The target is 3-methyl-2-oxobutanoate hydroxymethyltransferase from Actinomycetes.

Target sequence: MSAYGSSETPAPKRLRTRHIQAMKAEGRPISALTSYDALSAKIFAEAGVDILLVGDSAANVVLGRQSTLEMSVDEMVMLGRAVAAAAPRPLVVVDLPFGSYEVSTQQGVGTAIELMKRTGADAVKLEGDRPELISAVVNAGIPVMAHLGFTPQSEHALGGFVVQGKGEAGQDLLRSARSVQDAGAFAVVLEMVPQEIAREITQTLDIPTIGIGAGNGTDGQILVWTDAFGLGRGRAPRFVRRFADVASVLEDAARKYVQSVGDRSFPAEAESFSDGGK

Starting binder sequence: GGRRSREEELEALKRRIRAELRRRAVEQRRLFLEEMERRGMDAFKLYAFQYLFKSGFKEIFAKRVKGGNYDVDAVFRELVEKMSRLAEALARS

Structure prediction before any mutation:
């Protein structure tokens, strides 16, 4: 038996941040999706998704609320625990919800510790160019995924969110990207960023960039899974490709079920049992 | 001791004020989105508005809290003014 017969190292059971960073170095695109329950987490893990985000988008995606602003820490814990327990290989990231980190660095570190302890997730995500907070969370031993994008800059028109790649706003975003990397973030989400500046940020940073509405020049992609797979019935923005029509699959199945109950064809004899016999 | 308890009371007050601002902001966001849909704005503009509304609210709230000058009505009016200008900018693009 030769030593060469054991040269292939088994993939790690759960991806760690160092594996995600290595994917950038190797030129391997990173796939990410949101996930809010054990069922989707297991399915997406089996499909080979690298990162699952327990996003504050759960507020409007699965909890029926009008805005992500309504998400609470306790709700993030409930969903995050379910995803982390069900996803054997993907790196699981949980959002710090609105109101849980904006008041002070101490508040944000406390929230990050609480989420990690109560969910068993691998990392947290927080929004903004917040190097003091990011550094404090990382120093507490908690990996941070940063999240950046363009913000309202002017009372004048934003040009339909068509921002030229070398403009002042683009350079501010690049400086923020360096800032979150220098503070210790292991990756950064770029949302609603023109593809030219997103590509420049990606080429400048050592840490992976993960895009949504940022073109294909980032190191990876993330989508809200219900948008990407057509569970929602609303219109989606042009940067969301629909990979499936899950809403129609569920509706058709439910209609068949309703019809079968209504005409008593379900349950059939094979789906029934009798007292005292077979 | 008492110093830690006083800090906890201040945090609780900030949470209550944040909840009221959030409630008002969520309702106002709904009204903006309904009007933008009525005006025929496409899915991209609606998505962009929702993204920038969330980030704008967080920025205004964080700025006011850091400054220690906290007036629920003033914060809400600032948000409404900024987001009204954003909605009009999106309508013109």
């Amino acid at each position: 038996m030769s030593a060469y017969g054991s040269s292939e190292t088994p993939a790690p059971k759960r991806l760690r941040t160092r594996h995600i960073q290595a994917m950038k170095a190797e030129g391997r695109p990173i796939s990410a999706l949101t996930s809010y329950d054990a069922l989707s987490a297991k399915i997406f893990a089996e499909a080979g998704v690298d990162i699952l985000l327990v996003g504050d988008s759960a507020a409007n995606v699965v909890l029926g609320r009008q805005s992500t602003l309504e998400m609470s820490v306790d709700e993030m814990v409930m969903l995050g625990r379910a995803v982390a327990a069900a996803a054997p290989r993907p790196l699981v990231v949980v959002d710090l919800p609105f109101g849980s980190y904006e008041v002070s660095t101490q508040q944000g570190v406390g929230t990050a510790i609480e989420l990690m302890k109560r969910t068993g997730a691998d990392a947290v995500k927080l929004e903004g160019d917040r190097p003091e907070l990011i550094s404090a969370v990382v120093n507490a031993g908690i990996p941070v995924m940063a999240h950046l994008g363009f913000t309202p800059q002017s009372e004048h028109a934003l040009g339909g969110f068509v921002v030229q790649g070398k403009g002042e706003a683009g350079q501010d975003l690049l400086r923020s990207a360096r800032s979150v990397q220098d503070a210790g973030a292991f990756a950064v989400v770029l949302e609603m960023v023109p593809q030219e500046i997103a590509r420049e940020i990606t080429q400048t940073l050592d840490i992976p960039t993960i895009g949504i509405g940022a073109g294909n020049g980032t190191d990876g992609q993330i989508l809200v899974w219900t948008d990407a797979f057509g569970l929602g019935r609303g219109r989606a923005p042009r940067f969301v490709r629909r990979f499936a029509d899950v809403a129609s699959v569920l509706e058709d199945a439910a209609r068949k079920y309703v019809q079968s109950v209504g005409d008593r064809s379900f349950p059939a004899e094979a789906e029934s049992f009798s007292d005292g016999g077979k | 001791g008492g110093r830690r308890s006083r800090e906890e009371e201040l945090e609780a007050l900030k949470r209550r004020i944040r909840a009221e601002l959030r409630r008002r902001a969520v309702e106002q966001r709904r009204l903006f989105l309904e009007e933008m849909e009525r005006r025929g704005m496409d899915a991209f503009k609606l998505y962009a508005f929702q993204y920038l509304f969330k980030s704008g609210f967080k920025e205004i709230f964080a700025k006011r809290v850091k400054g220690g000058n906290y007036d629920v009505d003033a914060v809400f009016r600032e948000l409404v003014e900024k987001m009204s200008r954003l909605a009009e900018a999106l309508a013109r693009s």

All the structures and binding effects described here come from computation, not from measurement.

Problem: On the binder's second helix, Y47 hydrogen-bonds to target E191 and rests against M192, P237 and F239, while binder F61 touches target F98. What do the swaps Y47E and F61I do?

Solution: Predicted affinity falls sharply, and the starting design remains the incumbent, the best so far. The variant cannot be placed reliably on the target. A carboxylate probably suits neither the nonpolar patch nor acidic E191, though F61I may share the blame.

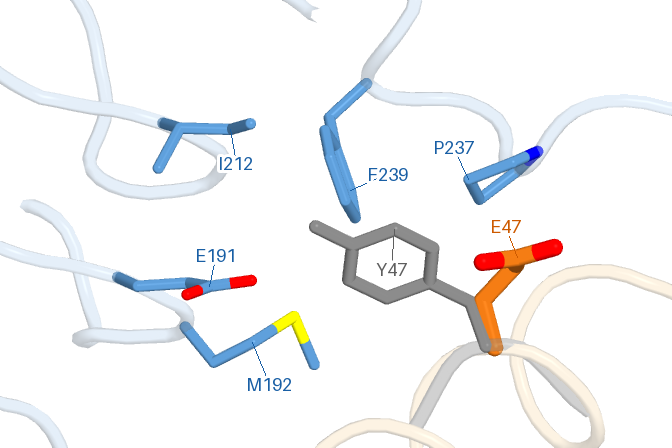
Y47E laid onto the starting pose, with the old side chain gray, the new one orange, and target E191, M192, P237 and F239 blue. Dashes in these pictures mark polar contacts in a single prediction; a bond that most other predictions lack is treated as absent in the text.

Problem: On the same helix, binder K58 touches target F98 and forms a salt bridge with E127, while binder E59 grazes target T151. What follows from K58R with E59D?

Solution: The modelled interface improves greatly, and both swaps enter the incumbent. R58 keeps the lysine's partners and adds a salt bridge to target E102 and a hydrogen bond to Y101, despite nearby R130. D59 has no lasting contact, and the helix loses its packing against target F161. Arginine's broad guanidinium group probably helps by spanning the acids, although this step does not separate the swaps.

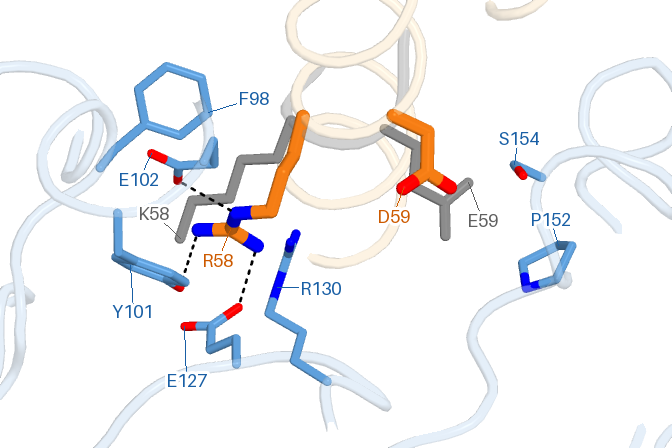
K58R and E59D with target F98, Y101, E102, E127 and R130.

Problem: Binder R58 now engages target F98, Y101, E102 and E127. How does R58Y fare?

Solution: It is expected to be a much weaker binder, so R58 stays. Tyrosine still lies against F98, E102 and E127, but the salt bridges and the bond to Y101 disappear. Bulk alone apparently cannot replace a positive charge here.

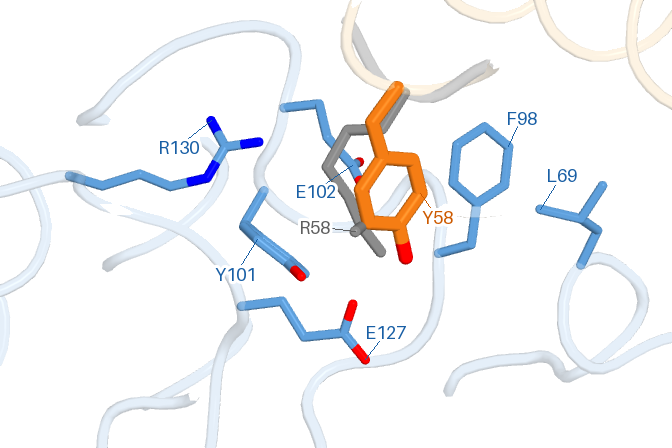
R58Y with target F98, Y101, E102 and E127.

Problem: Binder R58 bridges target E102 and E127, and A89, on the binder's third helix, brushes target F161. What happens with R58K and A89F?

Solution: Predicted affinity falls steeply, and neither swap is kept. K58 holds target F98, Y101 and E127 but misses E102, while F89 meets target L158 and G159. Losing E102 fits the earlier results at position 58, though a cost from F89 cannot be excluded.

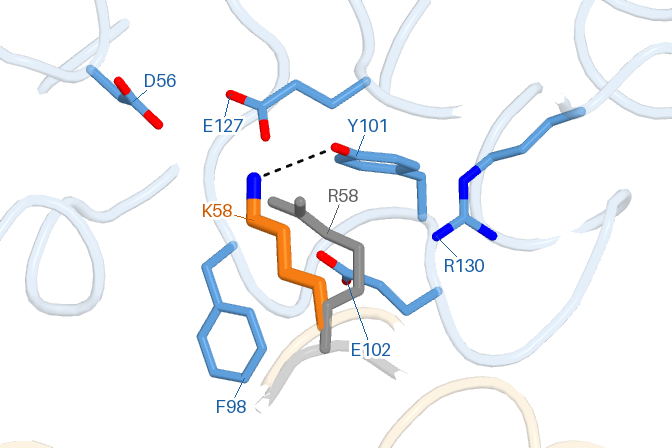
R58K with target F98, Y101, E102 and E127.

Problem: Neither G56 nor D59, in the binder's second helix, touches the target consistently. What comes of G56A with D59E?

Solution: Predicted affinity hardly moves, and the incumbent stands. A56 reaches target P152 and E59 hydrogen-bonds to target Q153, but these additions bring no evident net benefit.

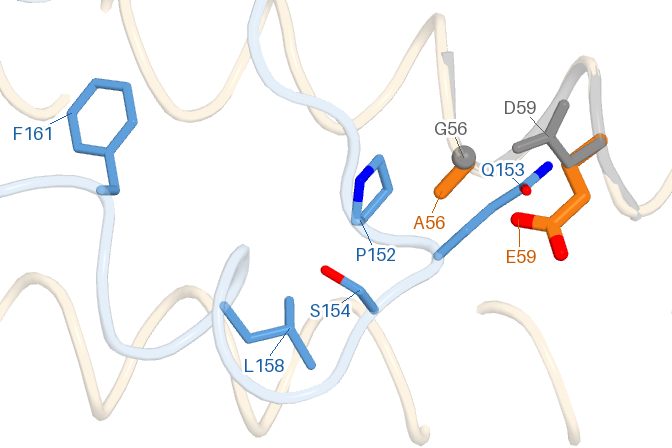
G56A and D59E near target P152, Q153 and S154.

Problem: Early in the second helix, binder F44 nestles against target M192, P237 and F239. What is the effect of F44D?

Solution: Predicted affinity rises, and D44 is carried forward. The aspartate gives up M192 and F239, keeps P237, and engages target R238 through a salt bridge and a hydrogen bond to its backbone. This polar pairing seems to be worth more than the ring's nonpolar packing.

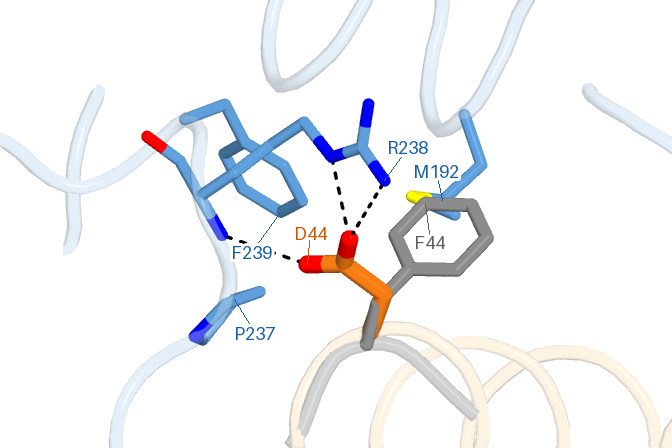
F44D with target M192, P237, R238 and F239.

Problem: A12, on the binder's first helix, has no regular partner on the target. Does A12E change anything?

Solution: The modelled interface is much the same, and A12 stays. The glutamate finds no partner either, which probably explains the indifference.

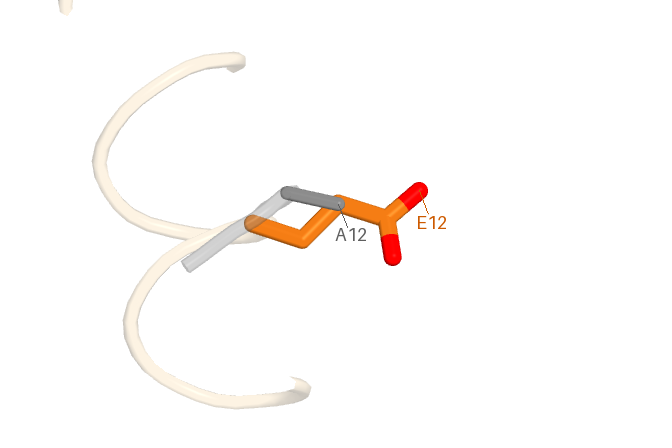
A12E, with no target residue near enough to be drawn.

Problem: In the first helix, binder R29 hydrogen-bonds to the backbone of target Q66 and touches S67. In the current incumbent, binder D59 hydrogen-bonds to target Q153. What do R29E and D59E bring?

Solution: Expected binding holds level, and neither is adopted. E29 hydrogen-bonds to target S67 instead, and E59 keeps the bond to Q153. The charge reversal may be tolerated because R29 had no salt bridge to the target to lose.

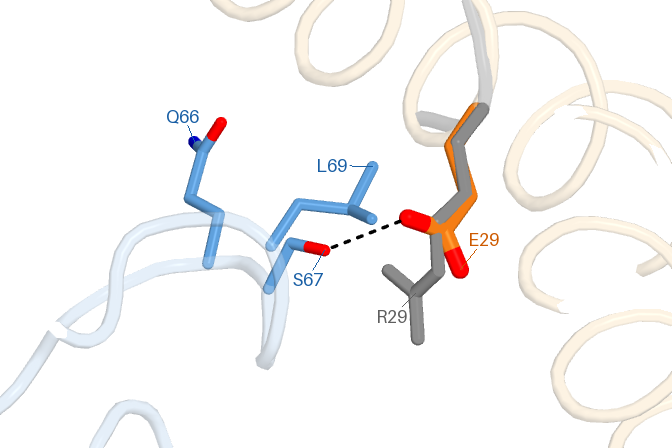
R29E with target Q66, S67 and L69.

Problem: In the second helix, binder Y51 hydrogen-bonds to the backbone of target G149 and lies against F150 and E191. Binder K66 skims target V103. How do Y51H and K66A compare?

Solution: This step leaves predicted affinity about where it was, and the incumbent remains. H51 hydrogen-bonds to target E191 and the backbone of F150, plausibly making up for the tyrosine's bond. A66 only brushes target E102 and V103.

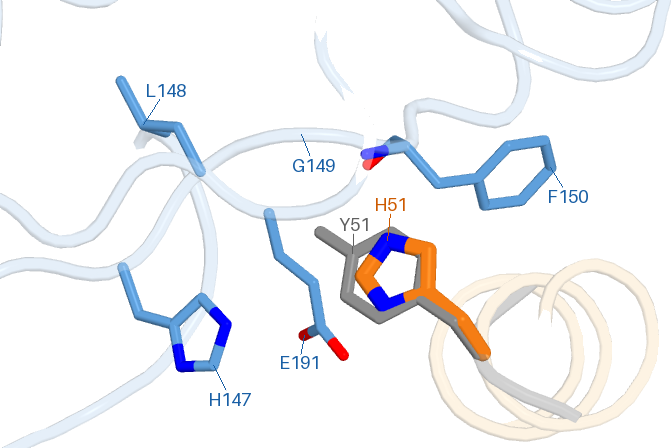
Y51H with target G149, F150 and E191.

Problem: Binder D44 pairs with target R238 and touches P237, while V65, far along the same binder helix, contacts target V103. What results from D44E and V65W?

Solution: The modelled interface deteriorates, and both swaps are dropped. E44 keeps the bonds to R238 and adds target F161, and W65 still meets V103. Binder F61 loses target E102, but the contacts do not clearly explain the decline or single out either swap.

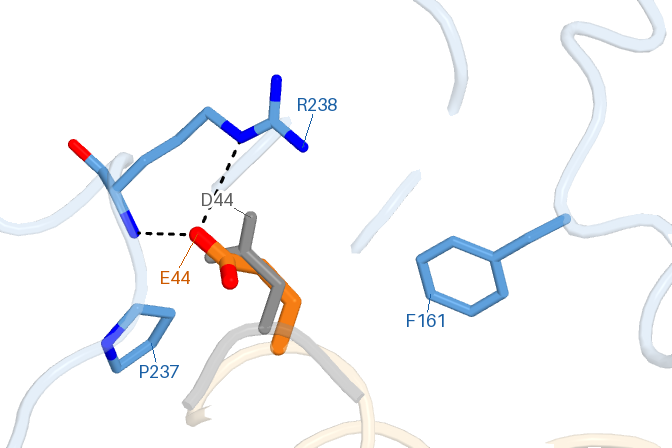
D44E with target F161, P237 and R238.

Problem: Binder Y51 bonds to the backbone of target G149, and binder R58 spans target E102 and E127. Where do Y51F and R58G lead?

Solution: The variant is expected to be a weaker binder and is set aside. F51 still lies against G149 and E191 but has no hydroxyl for the hydrogen bond, and G58 scarcely reaches target F98 and E102. The lost salt bridges are a likely cause, though the missing hydroxyl and glycine's tendency to loosen helices may contribute.

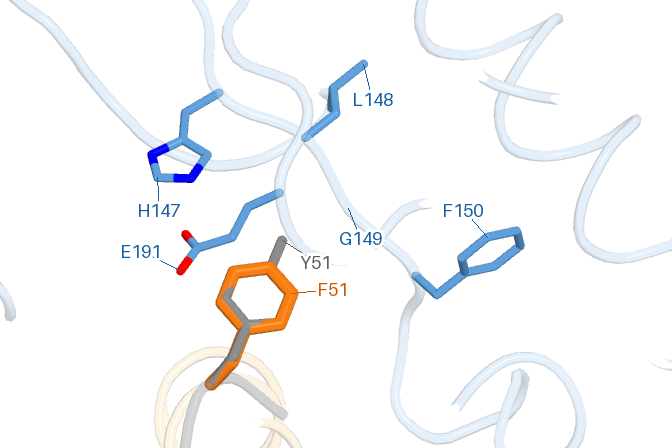
Y51F with target G149, F150 and E191.

Problem: Binder E37, in the first helix, grazes target R235, and binder F57, in the second, sits against target L69 and F98. What about E37D with F57Y?

Solution: There is little change in predicted affinity, so the incumbent holds. D37 forms a salt bridge with R235, while Y57 keeps F98 and loses L69. A gain and a loss may cancel, or both may be minor.

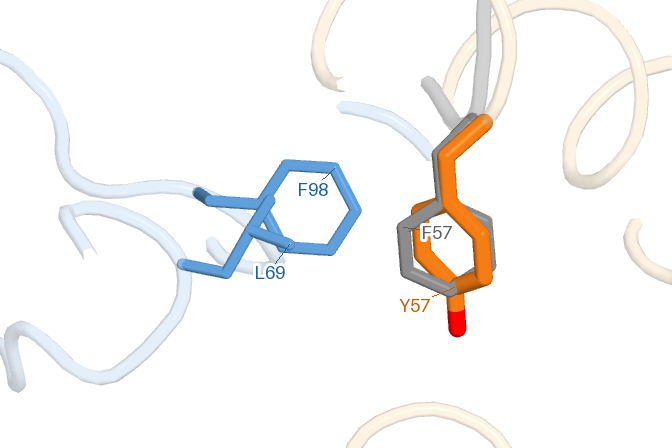
F57Y with target L69 and F98.

Problem: Midway along the second helix, binder S55 makes only glancing contact with target F150 and P152. What does S55E do?

Solution: The variant is expected to bind about as well, and S55 is retained. E55 lands near the like charge of target E127 without an evident penalty, which the contacts do not explain.

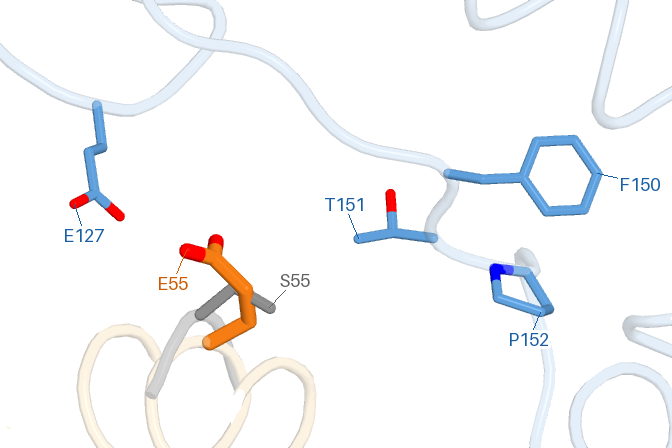
S55E with target E127, F150, T151 and P152.

Problem: Further along that helix, binder A62 just reaches target E102. How does A62K turn out?

Solution: The modelled interface is no better or worse, and the swap is left out. K62 settles against target R130, another positive residue, and forms no salt bridge with E102. Binder R58 is no longer close to R130, so one repulsion may simply replace another.

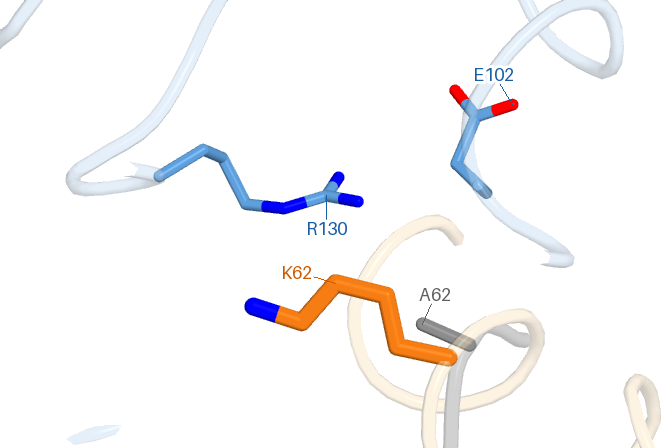
A62K with target E102 and R130.

Problem: In the incumbent, R18 on the first helix has only a faint contact with target V103. What happens with R18F?

Solution: Predicted affinity rises, and F18 joins the incumbent. Its ring lies against target F98, G99, E102 and V103. Nearby, binder K14 and R15 meet V103 and binder E11 hydrogen-bonds to target S104, although the second helix sheds contacts, including the bond from binder K54 to target T68. The ring probably seats the first helix better on this partly nonpolar loop.

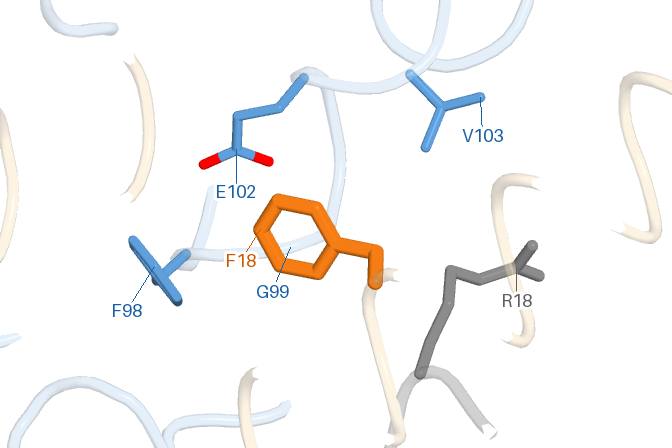
R18F with target F98, G99, E102 and V103.

Problem: Binder M41, in the loop after the first helix, hydrogen-bonds through its backbone to target R235. What follows from M41L?

Solution: Predicted affinity is essentially unchanged, and M41 stays. Leucine makes the same backbone bond, so the side chain seems to matter little.

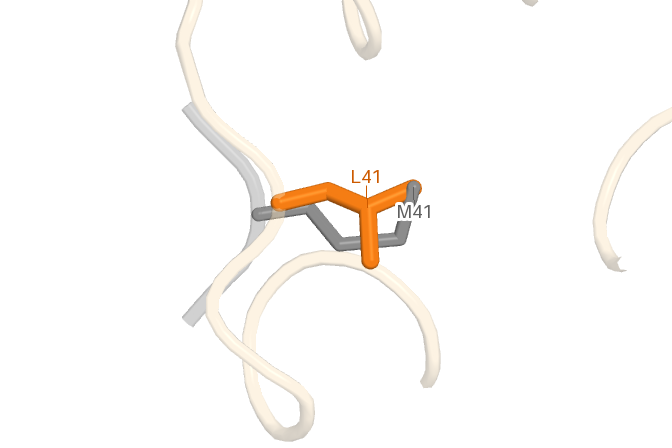
M41L, with no target residue near enough to be drawn.

The best design overall carries R18F, F44D, K58R and E59D. It has a confidently modelled interface and is expected to be a much stronger binder than the start.

Final binder sequence: GGRRSREEELEALKRRIFAELRRRAVEQRRLFLEEMERRGMDADKLYAFQYLFKSGFRDIFAKRVKGGNYDVDAVFRELVEKMSRLAEALARS

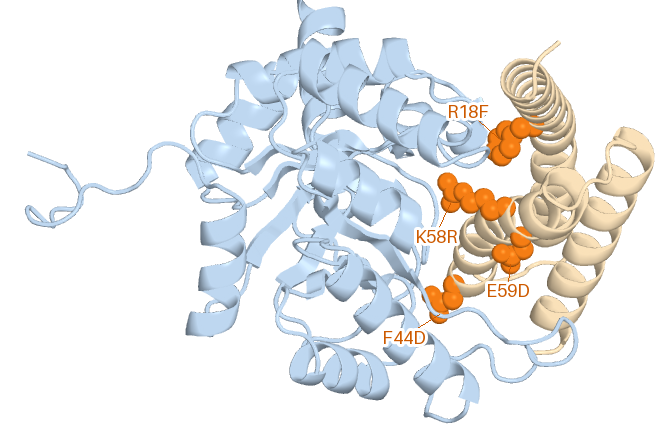
The whole final complex, with the target pale blue, the binder pale orange and the side chains that differ from the start as orange spheres.

The predictions favor a binder whose second helix carries most of the interface, with charges matched to the target. At binder position 58 they prefer arginine, which reaches both target E102 and E127. At 44 they prefer aspartate, paired with target R238. On the first helix, they favor phenylalanine at 18 against the target loop from F98 to V103. Binder Y47 and Y51 combine ring packing with hydrogen bonds around target E191, and histidine appears acceptable at 51.

The predictions argue against replacing binder R58, since every variant with lysine, tyrosine or glycine there fares worse. They also disfavor Y47E with F61I and D44E with V65W, each tested only as a pair. Binder positions 12, 41, 55 and 62 tolerate the swaps tried, and an added contact does not by itself mean higher predicted affinity.